Biochemist: A lysine on a loop of the target stands out at this site, next to a histidine-rich stretch. The target is a cupin domain-containing protein from Bacteroidota, possibly just one domain of it, and the binder is an 82-residue minibinder.

The target sequence is: MQIKIHDIEWKTGKVKGFLAKELLNLENGSLKLISAEPGNSYPMHTHPDKTEFAYVLEGHPQFKIGSSTYESSPGDCFIFPQKEHHAIINHTGGNCLMLIGAIKSV

The starting binder is: VEVQNFRLKSKRKALRFARRLRDYLRRRGLARNTTVSVRIDDEDNVWVKFVSSDEEAAIAAVAYLEDLDDDGDVTLVDASRQ

Structural biologist: That lysine is the target's Lys14, and the stretch includes His45 and His47. The binder meets them with its second helix, the following loop and its fourth strand. All structures and binding outcomes here are computed rather than measured.

Biochemist: What happens with binder Ile59 to Leu, in the second helix?

Structural biologist: Predicted affinity is lower than for the starting design, which remains the baseline. Isoleucine rests against the target's Met44, His45 and His85, while leucine reaches only Met44 and His85. Moving the side chain's branch point seems to spoil the fit against His45.

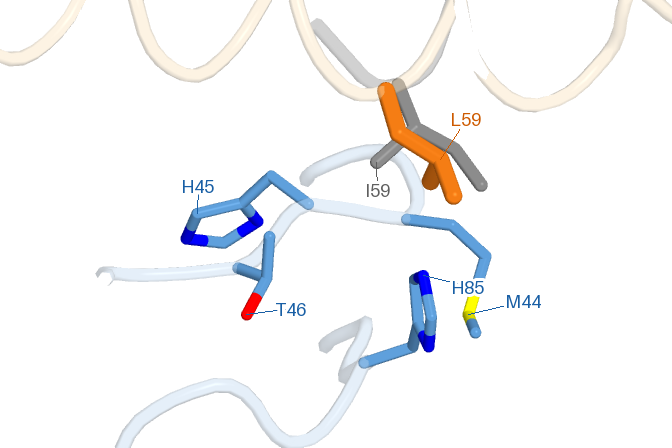
Ile59 to Leu beside target Met44, His45, Thr46 and His85, with the old side chain gray, the new one orange and target residues blue. The close-ups each come from a single predicted structure, whose polar contacts are dashed; a bond that most other predictions lack is treated as absent in the text.

Biochemist: And Glu66 to Asp, further along that helix?

Structural biologist: This raises predicted affinity and becomes the baseline. Both residues hydrogen-bond to the target's Tyr42 and, through their backbone, to Lys14. Glutamate also leans on His47 and lies near the like-charged target Glu52. The shorter aspartate hydrogen-bonds to His47 and avoids that close approach, which probably outweighs lost packing against Tyr42 and between binder Ala79 and target Pro43.

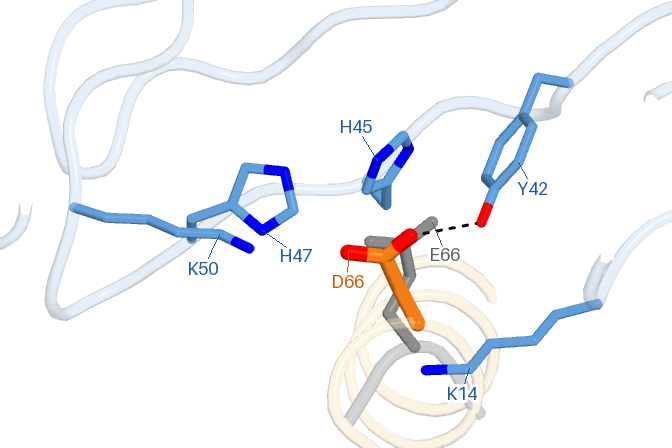
Glu66 to Asp, with target Lys14, Tyr42, His45, His47 and Lys50.

Biochemist: What about Ser37 to Thr, in the binder's second strand?

Structural biologist: Predicted affinity is essentially unchanged, so serine stays. Neither residue makes a lasting contact with the target, leaving the extra methyl group nothing to engage there.

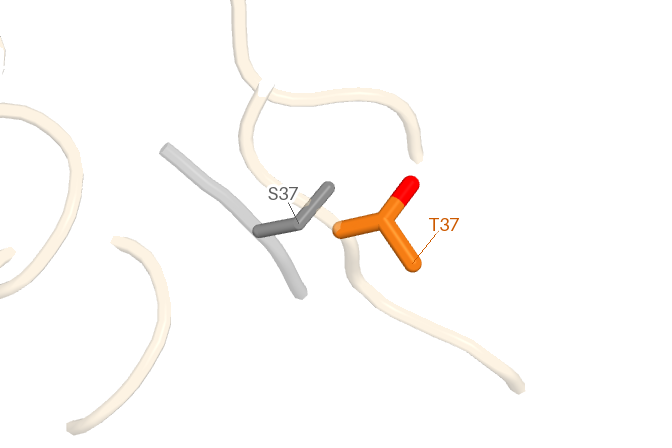
Ser37 to Thr, with no target residue near enough to draw.

Biochemist: How does Leu65 to Glu fare, back in the second helix?

Structural biologist: It gives much lower predicted affinity. Leucine lies against the target's Lys14, and with glutamate the complex has no reliably predicted arrangement. An acid might seem a natural partner for lysine, but most of a lysine side chain is hydrocarbon. Losing a nonpolar surface against it is a plausible cost, though the uncertain structure cannot confirm that.

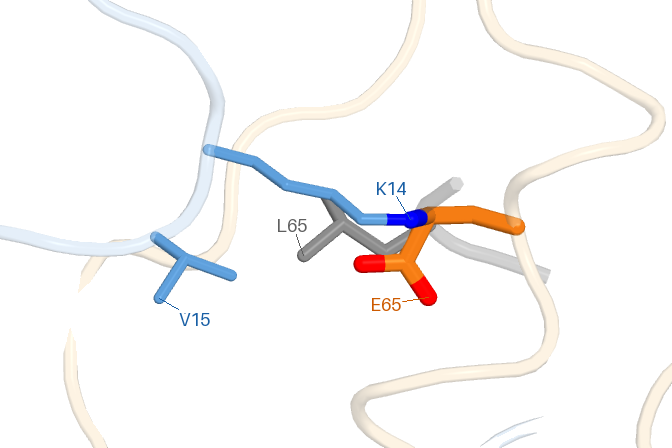
Leu65 to Glu, with target Lys14 and Val15.

Biochemist: What does Val74 to Asp do, in the loop before the fourth strand?

Structural biologist: Predicted affinity is far lower. Valine only grazes the target's Lys14, and the variant cannot be placed on the target with confidence. So faint a contact does not explain the drop; perhaps the charge disturbs the binder's own packing.

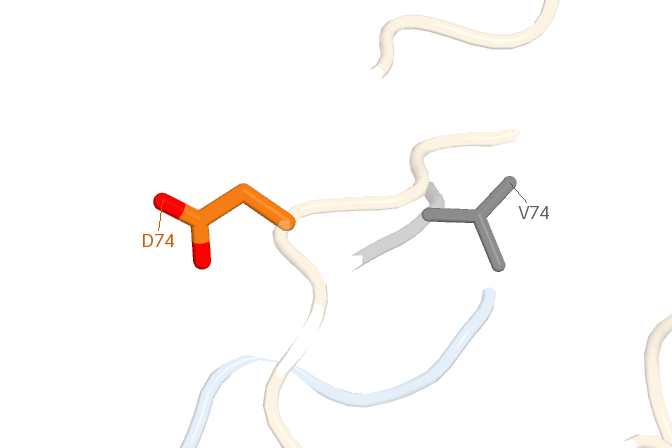
Val74 to Asp, with the variant laid onto the earlier design's pose and no target residue near enough to draw.

Biochemist: And Thr75 to Ser, in the fourth strand itself?

Structural biologist: The result is lower predicted affinity. Threonine sits against the target's Val15 and Lys16, whereas serine merely brushes the stretch from Gly13 to Lys16. Serine keeps the hydroxyl but lacks the methyl group, which likely supplies both packing and a stronger preference for a strand conformation.

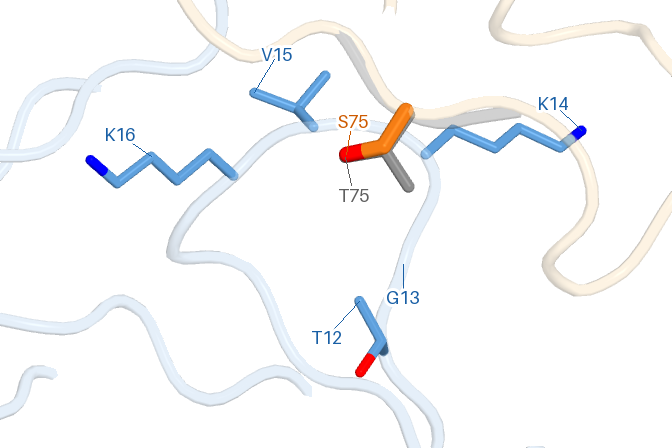
Thr75 to Ser, with target Thr12, Gly13, Lys14, Val15 and Lys16.

Biochemist: What comes of Leu65 to Met?

Structural biologist: Predicted affinity ends up much lower. Methionine still rests on the target's Lys14 and adds a backbone hydrogen bond to it, but the surroundings shift. Binder Asp66 loses its contacts with Lys14, His45 and His47. New hydrogen bonds, from binder Asp67 to His47 and from the binder's Asp69 backbone to Lys14, apparently fail to compensate, as does renewed packing of binder Ala79 on target Pro43. Being hydrophobic is evidently not enough at this position.

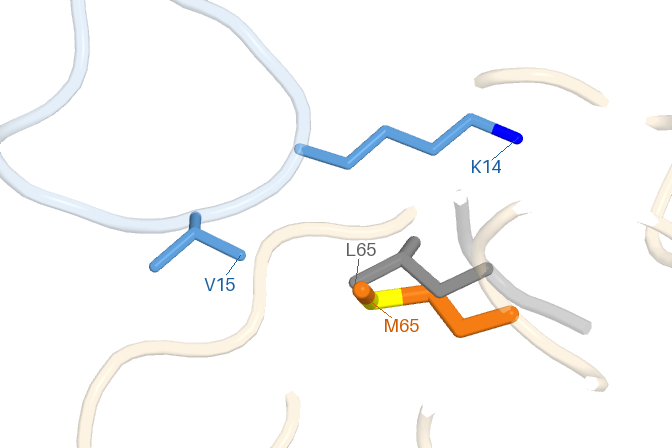
Leu65 to Met, with target Lys14 and Val15.

Biochemist: And Leu65 to Thr?

Structural biologist: Threonine lowers predicted affinity, so leucine stays. The shorter side chain hardly reaches the target's Lys14, where leucine makes solid contact. Together with glutamate and methionine, this suggests the position needs leucine's particular reach and branched, nonpolar shape.

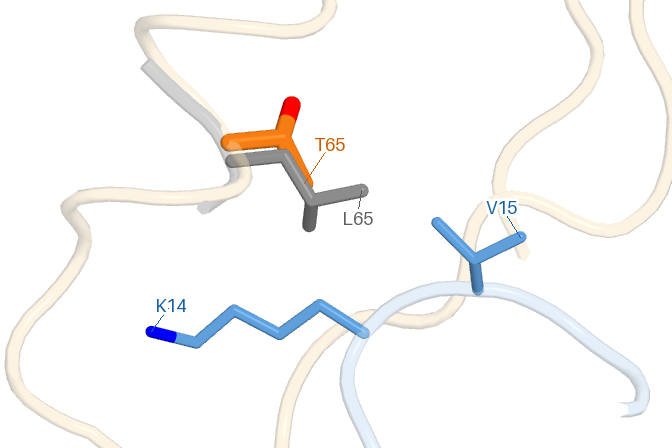
Leu65 to Thr, with target Lys14 and Val15.

Biochemist: What is the outcome of Thr75 to Asp?

Structural biologist: Predicted affinity is far below the baseline's. Aspartate hydrogen-bonds to the backbone of the target's Lys16, and binder Asp67 gains a salt bridge with target Lys50, but threonine's packing on Val15 and Lys16 disappears. The new polar contacts seem a poor exchange, perhaps because a carboxylate is costly to strip of water and aspartate suits strands poorly.

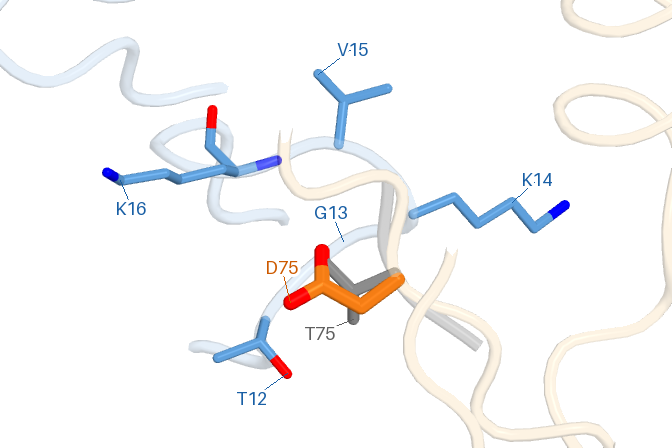
Thr75 to Asp, with target Thr12, Gly13, Lys14, Val15 and Lys16.

Biochemist: What about Ala63 to Ser, in the second helix?

Structural biologist: Predicted affinity is higher, and this variant becomes the baseline, carrying both Ser63 and Asp66. Alanine only skims the target's His45 and Thr46. Serine settles against Thr46 and hydrogen-bonds to its backbone, while binder Asp66 gains packing against target Tyr42. A small hydroxyl appears able to satisfy a backbone group on the target's loop without crowding it.

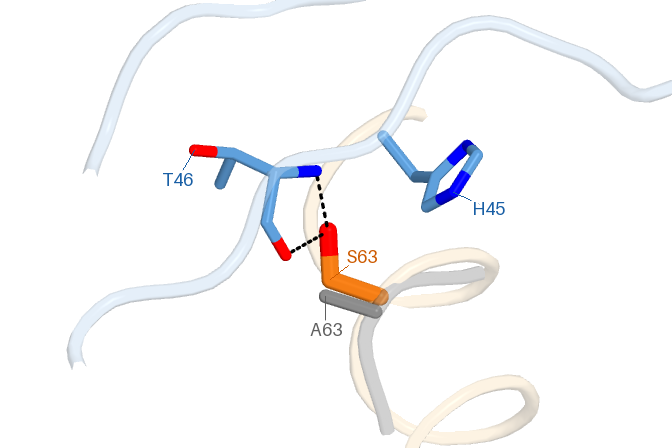
Ala63 to Ser, with target His45 and Thr46.

Biochemist: And Asp71 to Pro, in the loop after that helix?

Structural biologist: There is no appreciable change in predicted affinity, and the substitution is not carried forward. Aspartate has no persistent target contact, while proline lies against the target's Lys14. The contacts do not show why that extra packing brings no benefit.

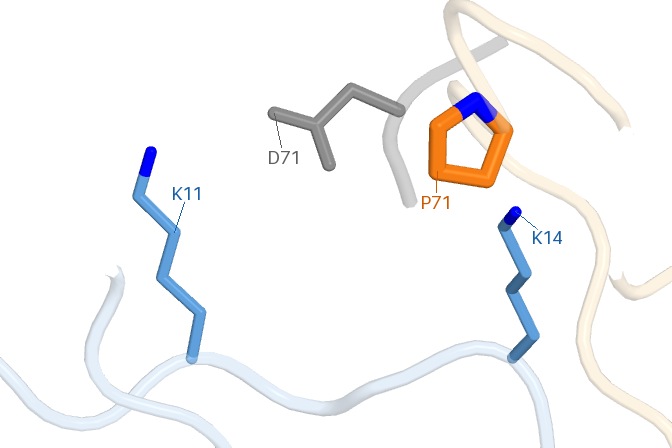
Asp71 to Pro, with target Lys11 and Lys14.

Biochemist: What happens with Asp66 to Gly?

Structural biologist: Glycine leaves predicted affinity lower. The backbone hydrogen bond to the target's Lys14 survives, but the hydrogen bonds to Tyr42 and His47 go with the side chain, as does its packing on Tyr42 and His45. Binder Val62 picks up contact with Tyr42, apparently too little to compensate. This supports a direct role for the aspartate side chain, although glycine may also loosen the helix.

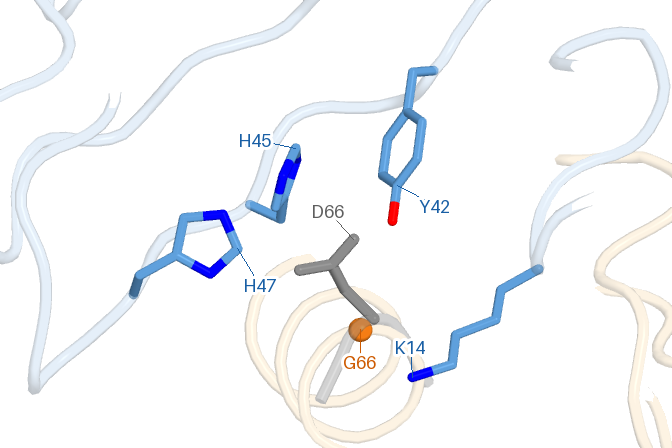
Asp66 to Gly, with target Lys14, Tyr42, His45 and His47.

Biochemist: How does Thr75 to Pro compare?

Structural biologist: Its predicted affinity is lower than the baseline's. Threonine's packing on the target's Val15 and Lys16 gives way to glancing contact with Lys14 and Val15. Proline also restricts the backbone, which may be awkward right beside binder Leu76, whose backbone pairs with the target's.

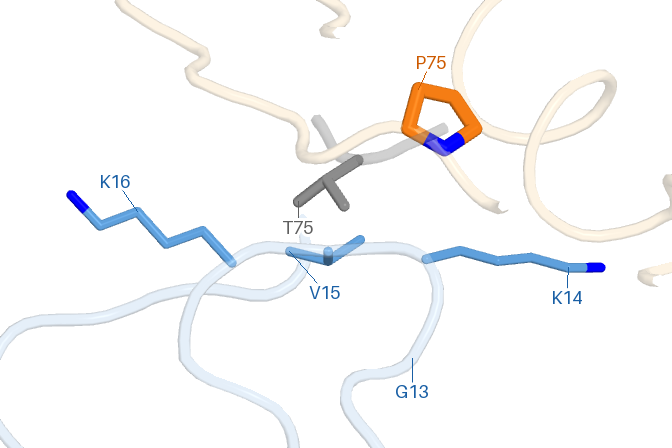
Thr75 to Pro, with target Gly13, Lys14, Val15 and Lys16.

Biochemist: And Arg81 to Lys, at the end of the fourth strand?

Structural biologist: Predicted affinity stays about level, and arginine is retained. Neither side chain holds a contact with the target, and the positive charge is preserved, so the interface has little reason to respond.

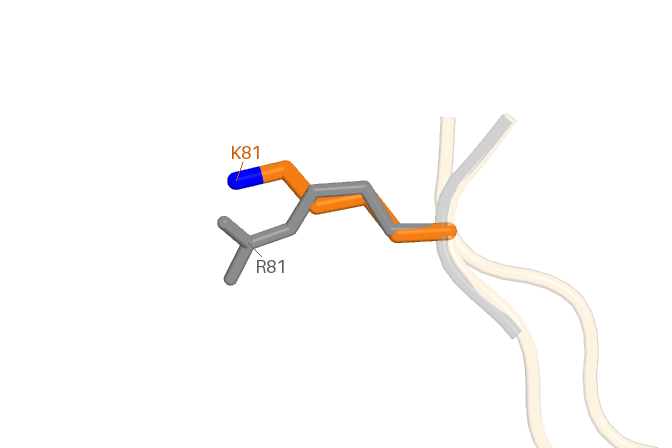
Arg81 to Lys, with no target residue near enough to draw.

Biochemist: What does Leu76 to Ile do, in the same strand?

Structural biologist: It makes predicted affinity much lower. Both residues form backbone-to-backbone hydrogen bonds with the target's Lys14 and Lys16 and rest against Val15. Only leucine also reaches target Pro43, and in the variant binder Asp66 loses its packing on target Tyr42. Leucine branches farther from the backbone, which probably lets it fill the space between the two target loops.

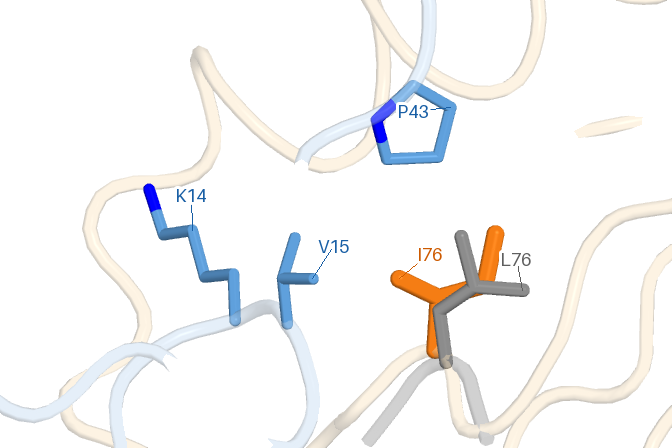
Leu76 to Ile, with target Lys14, Val15 and Pro43.

Biochemist: What about Ser63 to Tyr?

Structural biologist: With tyrosine, predicted affinity is far lower. The ring lies against the target's His47 and Pro48, giving up serine's hydrogen bond and packing with Thr46. Binder Asp66 loses its contacts with Lys14, His45 and His47, while binder Asp67 engages target His47 and Lys50 and the binder's Asp69 backbone bonds to Lys14. The bulky ring seems to push the helix into a less favorable seat, much like the rearrangement with methionine at position 65.

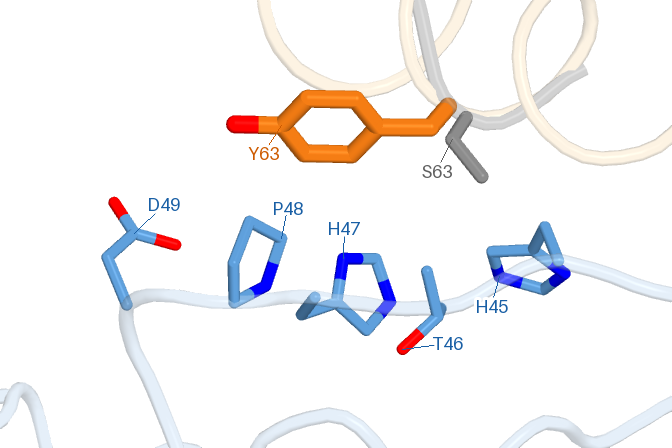
Ser63 to Tyr, with target His45, Thr46, His47, Pro48 and Asp49.

Biochemist: And Thr75 to Trp?

Structural biologist: Predicted affinity comes out lower, so threonine stays. Tryptophan lies against the target's Lys14 and Lys16 but gives up Val15. Serine, aspartate and proline also weaken or lose that contact, suggesting that a compact fit against Val15 matters more than sheer surface area.

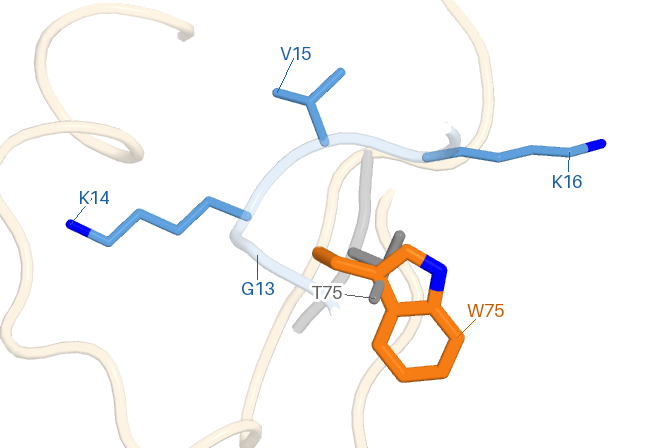
Thr75 to Trp, with target Gly13, Lys14, Val15 and Lys16.

Biochemist: Which design is best overall?

Structural biologist: The one combining Glu66 to Asp with Ala63 to Ser. Its predicted affinity is much higher than the starting design's, and its interface is modelled with confidence.

Its sequence is: VEVQNFRLKSKRKALRFARRLRDYLRRRGLARNTTVSVRIDDEDNVWVKFVSSDEEAAIAAVSYLDDLDDDGDVTLVDASRQ

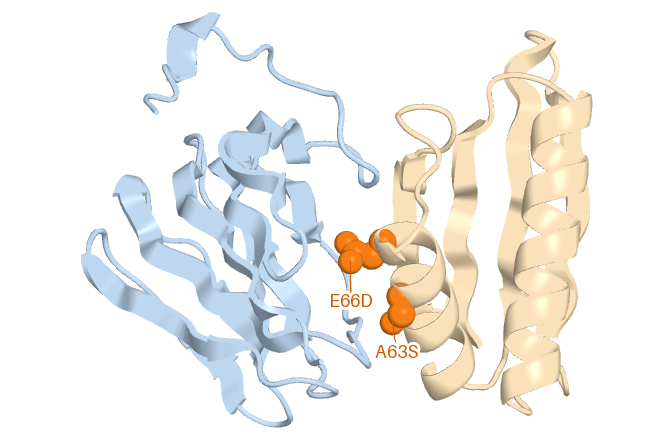
The whole final complex, with the target pale blue, the binder pale orange and the side chains that differ from the start as orange spheres.

Biochemist: So what does this target want from a binder?

Structural biologist: Along the target's histidine-rich loop, the predictions favor a closely seated helix. Binder Ile59 covers Met44, His45 and His85, and binder Val62, which is untested, rests on Pro43 and His45. Position 63 suits a small hydroxyl that bonds to the Thr46 backbone, and position 66 a short acid that reaches Tyr42 and His47.

Around the target's Lys14, they favor backbone hydrogen bonds from binder residues 65, 66, 68 and 76, supported by well-fitted side chains: leucine at 65 against Lys14, threonine at 75 against Val15 and Lys16, and leucine at 76 spanning Val15 and Pro43.

They disfavor acids at binder positions 65, 74 and 75, a bulky ring at 63 or 75, and removing the side chain at 66. Even swaps between similar hydrophobic residues at 59, 65 and 76 lower predicted affinity, so shape appears to matter as much as chemical class.